# Side-chain replacements in a nanobody designed against ColR

The target was the DNA-binding response regulator ColR from Gammaproteobacteria.

Target sequence: MQVADLVYDLDTLEVTREGRMLKLNPVGLKLLAVLMQKSPHVLRREILEEALWGDDCPDSDSLRSHVHQLRQVIDKPFGKPLLQTVHGVGYRLAEGRDGV

Starting nanobody, numbered sequentially rather than by an antibody scheme: QVQLVESGGGLVQAGGSLRLSCAASRRVFILSPMAWFRQAPGKEREFVAKISDSGRSTTYGDSVKGRFTISRDNAEYLVYLQMDSLKPEDTAVYYCAARDILVRGFGPSDMSYWGQGTQVTVSS

Predicted starting complex, target first:
């Protein structure tokens, strides 16, 4: 899978951006896979929670925490963020409008 | 492209125990919710058990509650089904299955990956 310069090889579970190997935990790998499969669509909070945990009831902050961790890995070290919060709706992985 | 492999089936007397194992590919184990199903002769596949990624949330079909225990080993990419107090009606082919992460439900039509199945036979 690929969104902009972010590449995720589902067979090896290797994630790279700008030629750099990114380290993700299993929840991060799953969250990223879901967001990339539906890019550029917004996934609602409850859809993401169901996809990650199903009936395994986490703390109310668990999705927000994992989204934060994912941003620290895939976006913060790089110039253009891909992981977007759509306030009042959910999250998406998409390239911004400023691509050149 | 083998994604799921069951093992541990066999012949056992009523009241006995058996442990099934499902070896999953790393991709399926990490990305796909997993469950056990079974199919008795002349019947449709029925849900047996499912387990969350953490192993903390488990759900069982009514006919196996209290007798079967699902568990997982995240380091080895294994899911187990411990079957205790076995009855002749537990005789079936047992399948390990996994669904796509965005699919909802745990019916047979919701599963995207199936193992080959392992035969369990419980004699009187």
């Amino acid at each position: 899978m690929q969104v902009a310069d972010l590449v995720y090889d589902l067979d090896t579970l290797e994630v790279t951006r700008e030629g750099r190997m990114l380290k993700l935990n299993p929840v991060g790998l799953k969250l990223l896979a879901v967001l990339m499969q539906k890019s550029p669509h917004v996934l609602r909070r409850e859809i993401l929670e169901e996809a990650l945990w199903g009936d395994d009831c986490p703390d109310s902050d668990s999705l927000r925490s994992h989204v934060h961790q994912l941003r620290q890995v895939i976006d913060k070290p790089f110039g253009k963020p891909l992981l977007q919060t759509v306030h009042g709706v959910g999250y998406r992985l998409a390239e911004g409008r400023d691509g050149v | 492209q083998v994604q799921l492999v069951e093992s541990g089936g066999g012949l056992v007397q009523a009241g006995g125990s058996l442990r099934l194992s499902c070896a999953a590919s790393r991709r399926v184990f990490i990305l796909s919710p997993m469950a056990w199903f079974r199919q008795a002769p002349g019947k449709e596949r029925e849900f047996v058990a499912k387990i969350s990624d953490s192993g903390r949330s488990t759900t069982y079909g009514d006919s196996v509650k209290g007798r079967f225990t699902i568990s997982r080993d995240n380091a080895e990419y294994l899911v187990y089904l411990q079957m205790d107090s076995l009855k002749p009606e537990d005789t079936a082919v047992y399948y390990c299955a996994a669904r796509d992460i965005l699919v909802r439900g745990f019916g047979p039509s919701d599963m995207s990956y199936w193992g080959q199945g392992t035969q369990v036979t419980v004699s009187s």

All structures and changes in binding described here were computed from predicted complexes, and none was measured.

## Design 1: S54R

The S54R variant was predicted to perform far better against the target than the starting nanobody. In CDR2, Ser54 had offered only a hydrogen bond to target Asp56. Arginine formed a salt bridge with that residue, hydrogen-bonded to its backbone and lay against it and target Trp53 and Pro58, suggesting that a long, positive side chain suited this acidic loop. Binder Arg56 and Ser57 also gained hydrogen bonds to the loop, although binder Lys50 lost its salt bridge to target Asp55. This design became the parent sequence.

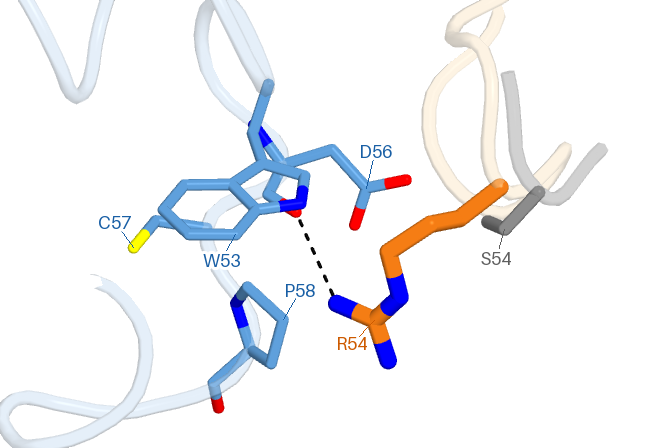
S54R near target Trp53, Asp56 and Pro58, with the old side chain in gray, the new in orange and target residues in blue. These views use one predicted model apiece and draw its polar contacts as dashes; some don't hold up in repeat predictions, and the text doesn't count them.

## Design 2: S52K

In the calculations, S52K appeared to compromise binding severely. Ser52 of CDR2 had rested against target Asp56 and hydrogen-bonded to it, whereas the lysine variant could not be placed reliably on the target. Despite its complementary charge, lysine was perhaps too long for so close an approach. The parent sequence was kept.

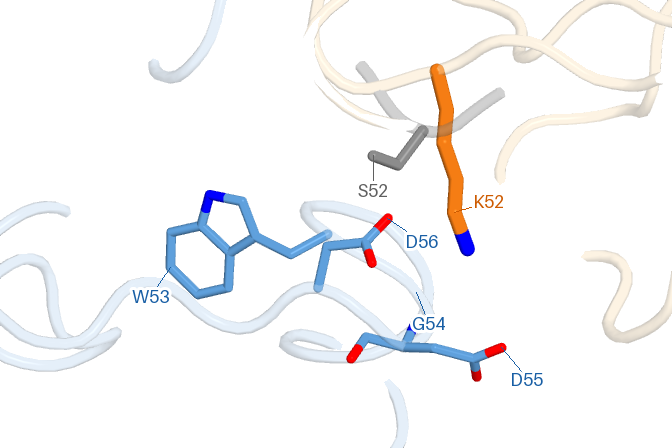
S52K beside target Trp53, Asp55 and Asp56.

## Design 3: R27L and R104K

With R27L and R104K, the predicted interaction was badly undermined. Arg27 of CDR1 had contacted target Leu10 and formed a salt bridge with target Asp11, while Arg104 of CDR3 only grazed target Ile47. No dependable binding mode emerged. Leucine could not preserve the charge pair, a plausible cause, but the replacements were not separated and both were dropped.

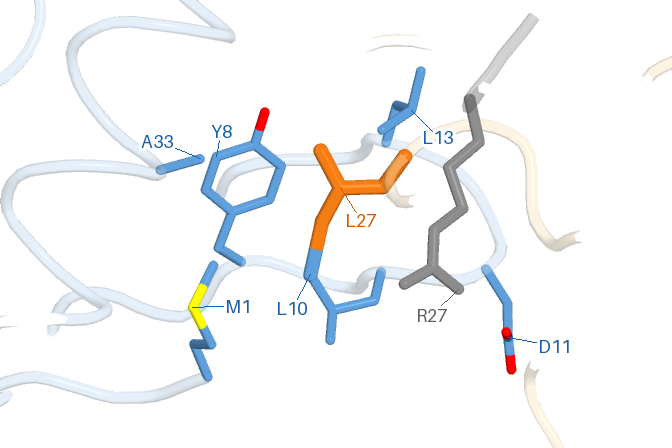
R27L near target Leu10, Asp11 and Leu13.

## Design 4: R56I

Our calculations indicated that R56I disfavored complex formation. The backbone hydrogen bond from this CDR2 residue to target Asp56 gave way to simple packing, and binder Ile30 lost contact with target Leu29. A new salt bridge between binder Arg104 and target Glu50 did not compensate. A nonpolar, branched residue was probably a poor neighbor for the acidic loop, and arginine was retained.

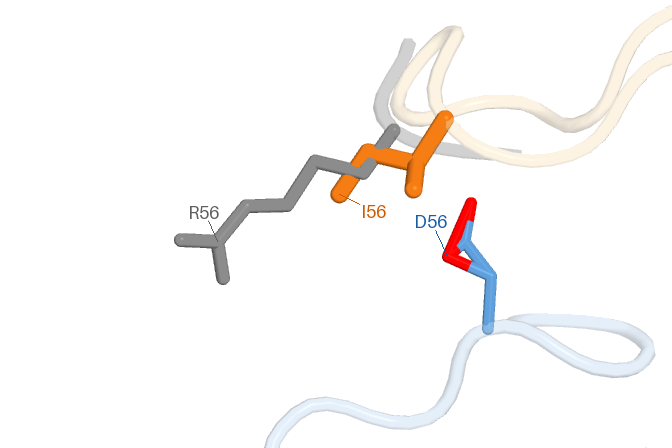
R56I beside target Asp56.

## Design 5: R26M and R54Y

According to the model, R26M with R54Y probably lowered affinity sharply. In CDR1, methionine touched target Thr12 and Leu13 but lacked the hydrogen bond Arg26 had made to the Thr12 backbone. Tyr54 left the acidic loop for target Val27, lying against it and bonding to its backbone. Binder Arg56 and Ser57 lost their hydrogen bonds to the loop, while binder Lys50 and Arg104 gained salt bridges. Either replacement could have been responsible, and neither was kept.

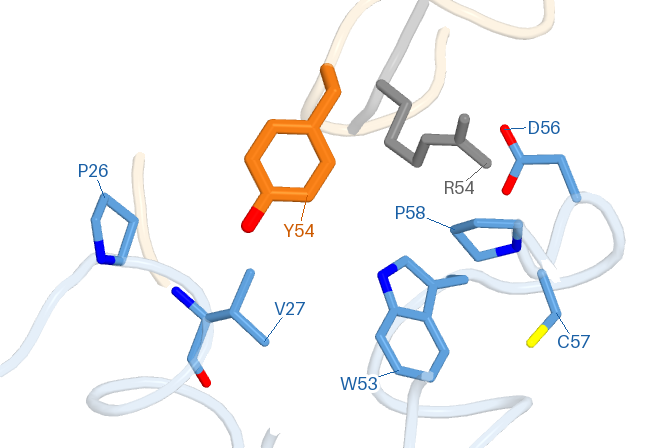
R54Y with target Val27, Trp53, Asp56 and Pro58.

## Design 6: L31F

The L31F variant was predicted to perform far worse than the parent sequence. Leu31 of CDR1 had lain against target Leu13 and Lys30, and phenylalanine additionally reached target Tyr8, Leu10 and Leu29. However, binder Ile30 lost its packing against target Leu13 and Leu29, though it gained a backbone hydrogen bond to target Lys30. The ring may have crowded its neighbor out of this hydrophobic patch, and leucine was retained.

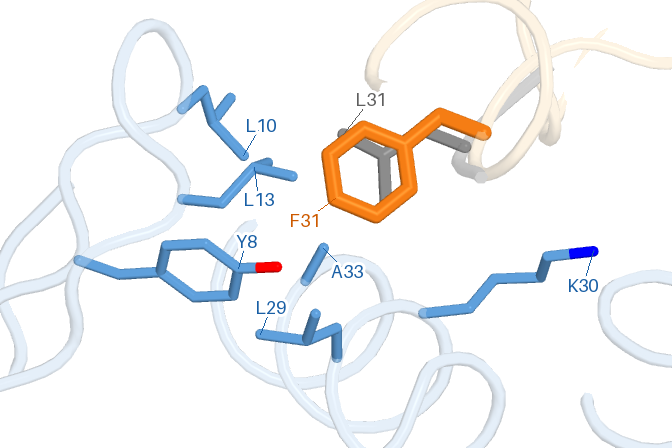
L31F among target Tyr8, Leu10, Leu13, Leu29 and Lys30.

## Design 7: D53G and I101H

In the modelling, D53G with I101H appeared to weaken binding greatly. Asp53 of CDR2 had formed a salt bridge with target Lys30, and Ile101 of CDR3 had covered target Lys30, Val34 and Ala51. The variant's position on the target was uncertain. Removing the charge or placing a polar ring on a largely nonpolar surface could each explain this, and the pair was discarded.

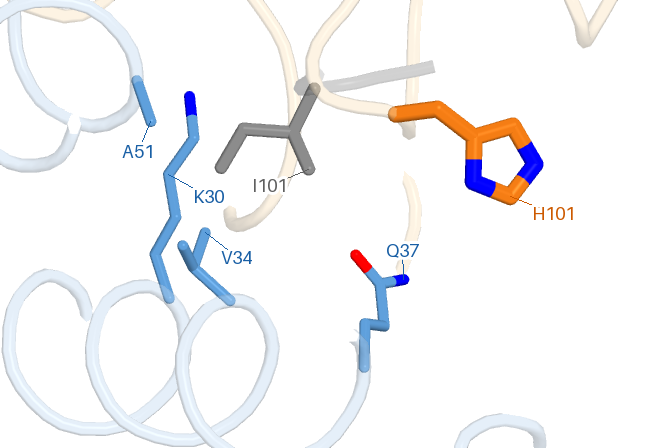
I101H facing target Lys30, Val34 and Ala51.

## Design 8: D53S and I101P

Following D53S and I101P, the computed interaction was severely undermined, and no reliable complex was obtained. Serine could not reproduce the salt bridge from binder Asp53 to target Lys30, while proline shortened the side chain facing target Val34 and Ala51 and constrained the CDR3 backbone. This design alone could not apportion the effect, and the parent sequence was unchanged.

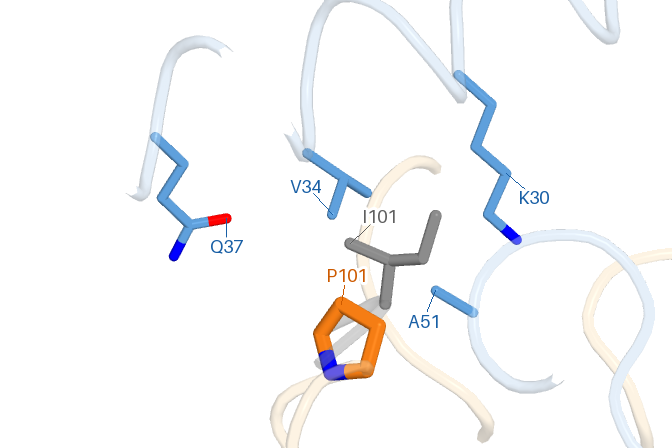
I101P, from the paired design, near target Lys30, Val34 and Ala51.

## Design 9: I101P

Our calculations indicated that I101P alone favored complex formation. Proline kept isoleucine's contacts with target Lys30, Val34 and Ala51, and neighboring binder Asp100 gained a hydrogen bond to target Gln37. The ring may have held CDR3 in a suitable shape. By comparison, the preceding loss could be attributed to D53S, implicating the salt bridge to target Lys30. I101P was carried forward.

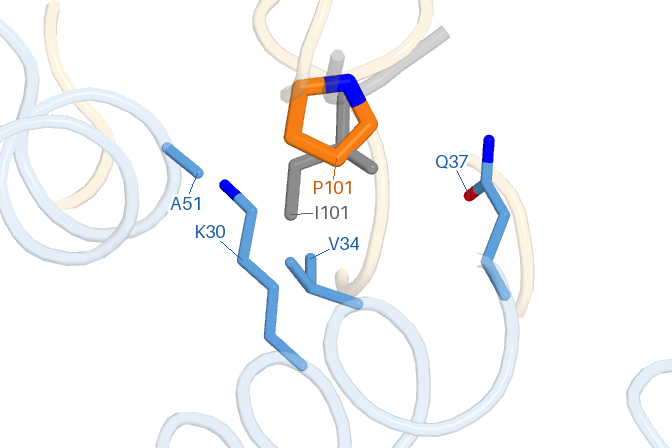
I101P against target Lys30, Val34, Gln37 and Ala51.

## Design 10: R99K

The model suggested that R99K probably reduced affinity greatly. Arg99 of CDR3 had made no persistent contact with the target, yet the lysine variant lacked a trustworthy binding mode. The contacts did not explain this, although an indirect effect on loop shape was possible. The parent sequence was kept.

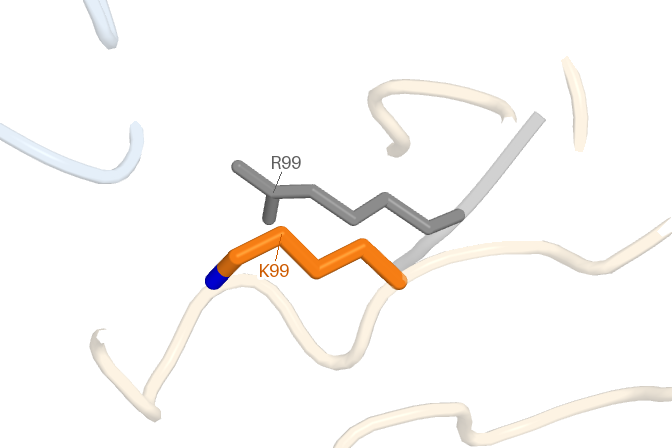
R99K, with no target residue close enough to be drawn.

## Design 11: L102M

The L102M variant was predicted to fare far worse than the parent sequence. Like leucine, methionine at this CDR3 position contacted target Val34 and Lys38, but binder Asp100 lost its hydrogen bond to target Gln37 and binder Pro101 drew away from target Val34. The more flexible side chain may have seated the loop less well, though these modest changes hardly explained so large an effect. Leucine was retained.

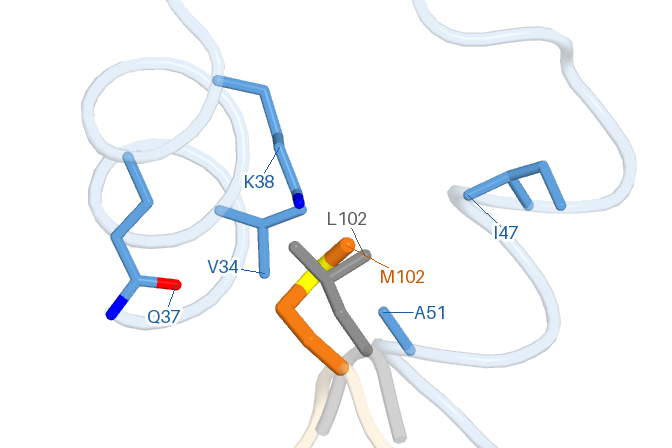
L102M near target Val34, Gln37 and Lys38.

## Design 12: P33A and R99K

In the calculations, P33A with R99K appeared to boost binding. Pro33 of CDR1 had only brushed target Lys30, and neither new residue contacted the target consistently. Binder Ser32 gained a backbone hydrogen bond to target Lys30, while binder Pro101 lost contact with target Val34. Removing proline may have freed the CDR1 backbone. Since R99K alone had been unfavorable, the gain required P33A, but whether lysine contributed alongside it remained unknown. Both entered the parent sequence.

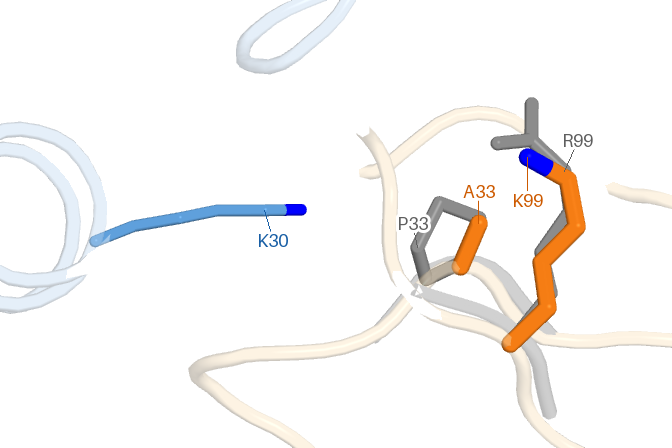
P33A and R99K, shown with target Lys30.

## Design 13: L31V

With L31V, the predicted interaction was greatly weakened, and the nanobody had no well-defined placement. The shorter valine may have failed to reach target Leu13 and Lys30 as leucine had. Together with the phenylalanine result, this suggested a site selective for size and shape, and Leu31 was kept.

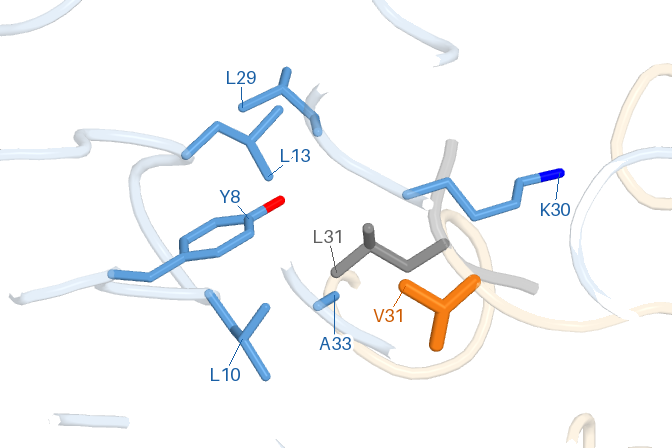
L31V facing target Leu13, Leu29 and Lys30.

## Design 14: L102F

Our calculations indicated that L102F disfavored association with the target. Phenylalanine preserved leucine's contacts with target Val34 and Lys38 and extended to target Gln37, Ile47 and Ala51, but binder Ser32 lost its backbone hydrogen bond to target Lys30. Accommodating the ring may have shifted the nanobody slightly. The replacement was not adopted.

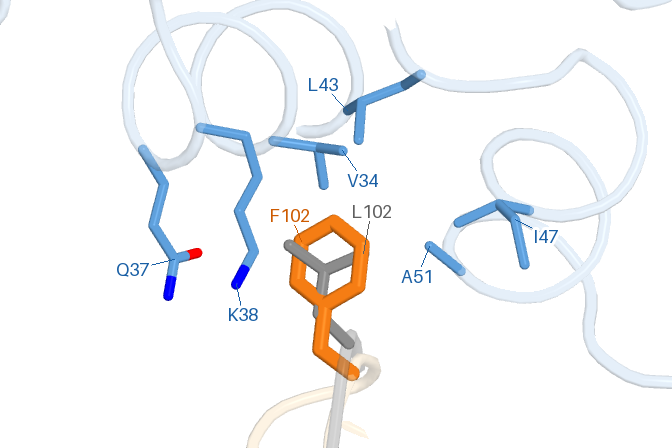
L102F among target Val34, Gln37, Lys38, Ile47 and Ala51.

## Design 15: R54S

According to the model, the reversion R54S probably lowered affinity. Serine kept only a hydrogen bond to target Asp56, giving up the salt bridge and the packing against target Trp53, Asp56 and Pro58. Binder Ser32 and Arg56 also lost their backbone hydrogen bonds to the target. This supported the inference that Arg54 anchored CDR2, and it was retained.

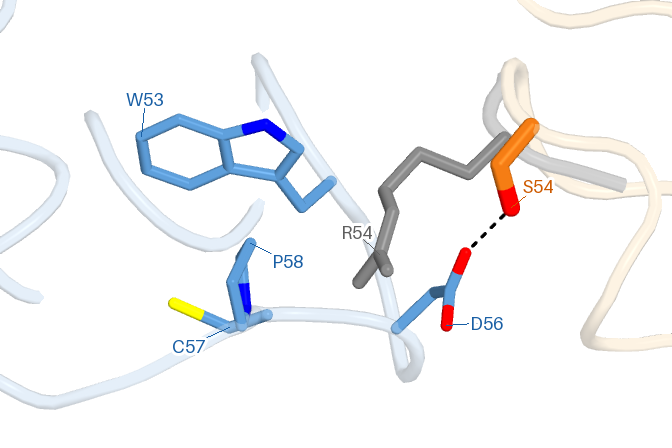
R54S near target Trp53, Asp56 and Pro58.

## Design 16: L31R

The L31R variant was predicted to perform far worse than the parent sequence and could not be positioned with confidence. Where leucine had met target Leu13 and Lys30, arginine would have brought a positive charge into a hydrophobic patch beside a lysine, probably an unfavorable arrangement. It was discarded.

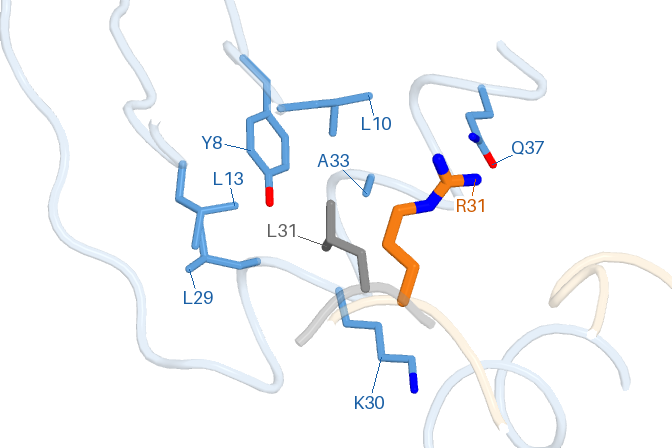
L31R near target Leu10, Leu13, Leu29 and Lys30.

## Design 17: L102Q

In the modelling, L102Q appeared to compromise binding severely, leaving no reliable complex. Leucine had contacted target Val34 and Lys38, and a polar amide was presumably ill suited to the valine and the lysine's aliphatic stem. Given the methionine and phenylalanine results, both hydrophobicity and shape seemed to matter, and Leu102 stayed.

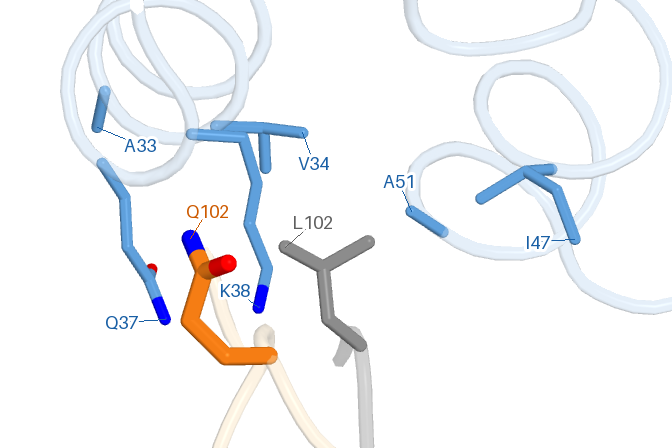
L102Q, laid onto the earlier design's pose, near target Val34 and Lys38.

## Design 18: L31F

When L31F was introduced into the updated parent sequence, the computed interaction was again greatly undermined. The ring added target Tyr8, Leu10, Leu29 and Ala33 to leucine's contacts, while binder Ser32 lost its backbone hydrogen bond to target Lys30. In both backgrounds, therefore, wider contact accompanied the disturbance of an adjacent CDR1 residue, consistent with excess bulk. Leucine was kept.

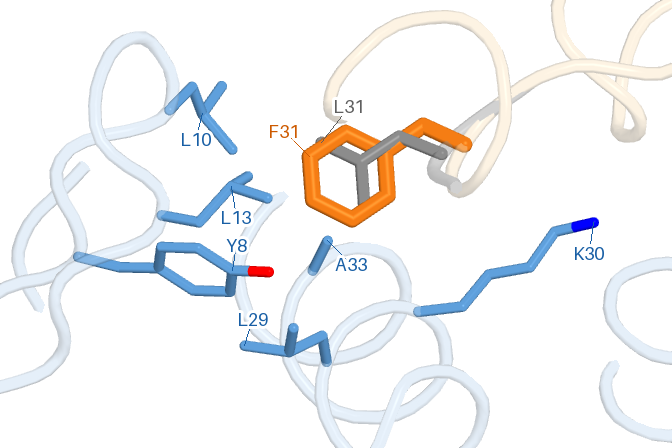
L31F among target Tyr8, Leu10, Leu13, Leu29, Lys30 and Ala33.

## Design 19: L31F and P101F

Our calculations indicated that L31F with P101F strongly disfavored complex formation. Binder Leu31 and Pro101 had both contacted target Lys30, and with aromatic rings at both positions no credible binding mode was found. Crowding was plausible, but L31F had already been highly unfavorable alone, so the effect of P101F could not be judged. Neither was adopted.

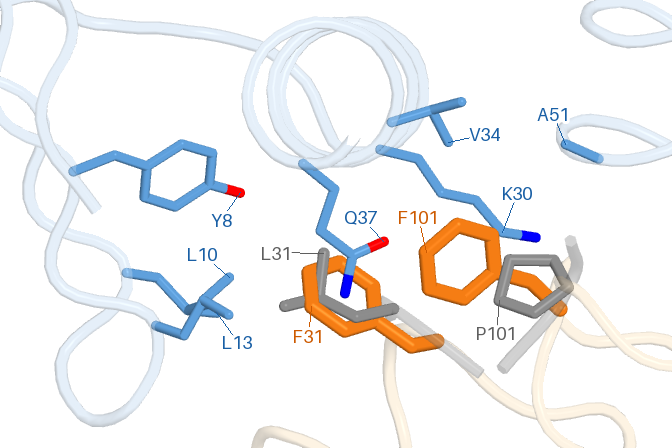
L31F and P101F near target Leu13, Lys30, Val34 and Ala51.

## The final design and the preferences of ColR

The best design overall was design 12, which carried P33A, S54R, R99K and I101P. Its interface was modelled with confidence, and it was predicted to bind far better than the starting nanobody.

Final sequence: QVQLVESGGGLVQAGGSLRLSCAASRRVFILSAMAWFRQAPGKEREFVAKISDRGRSTTYGDSVKGRFTISRDNAEYLVYLQMDSLKPEDTAVYYCAAKDPLVRGFGPSDMSYWGQGTQVTVSS

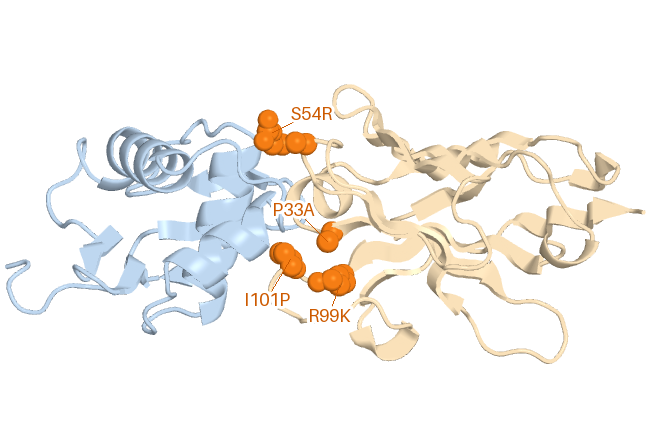
The final complex, with the target in pale blue, the binder in pale orange and side chains differing from the start as orange spheres.

The predictions favored a CDR2 that complemented the target's acidic loop, with long, positive arginines at binder positions 54 and 56 and a small serine at 52. Binder Asp53, paired with target Lys30, also appeared important. In CDR1, Ile30 and Leu31 covered the hydrophobic patch around target Leu13, while Arg26 and Arg27 engaged target Thr12 and Asp11, although these arginines were never tested singly. In CDR3, the model preferred a compact proline at 101 and leucine at 102 against the target's helices, with Asp100 bonding to target Gln37. Lysine at binder position 99 was favored only together with Ala33.

The predictions argued against lengthening binder residue 52, removing the charge at 53, 54 or 56, and exchanging Leu31 or Leu102 for aromatic, polar or differently shaped side chains. At those leucines, a close fit that left neighboring residues undisturbed appeared to matter more than broader contact.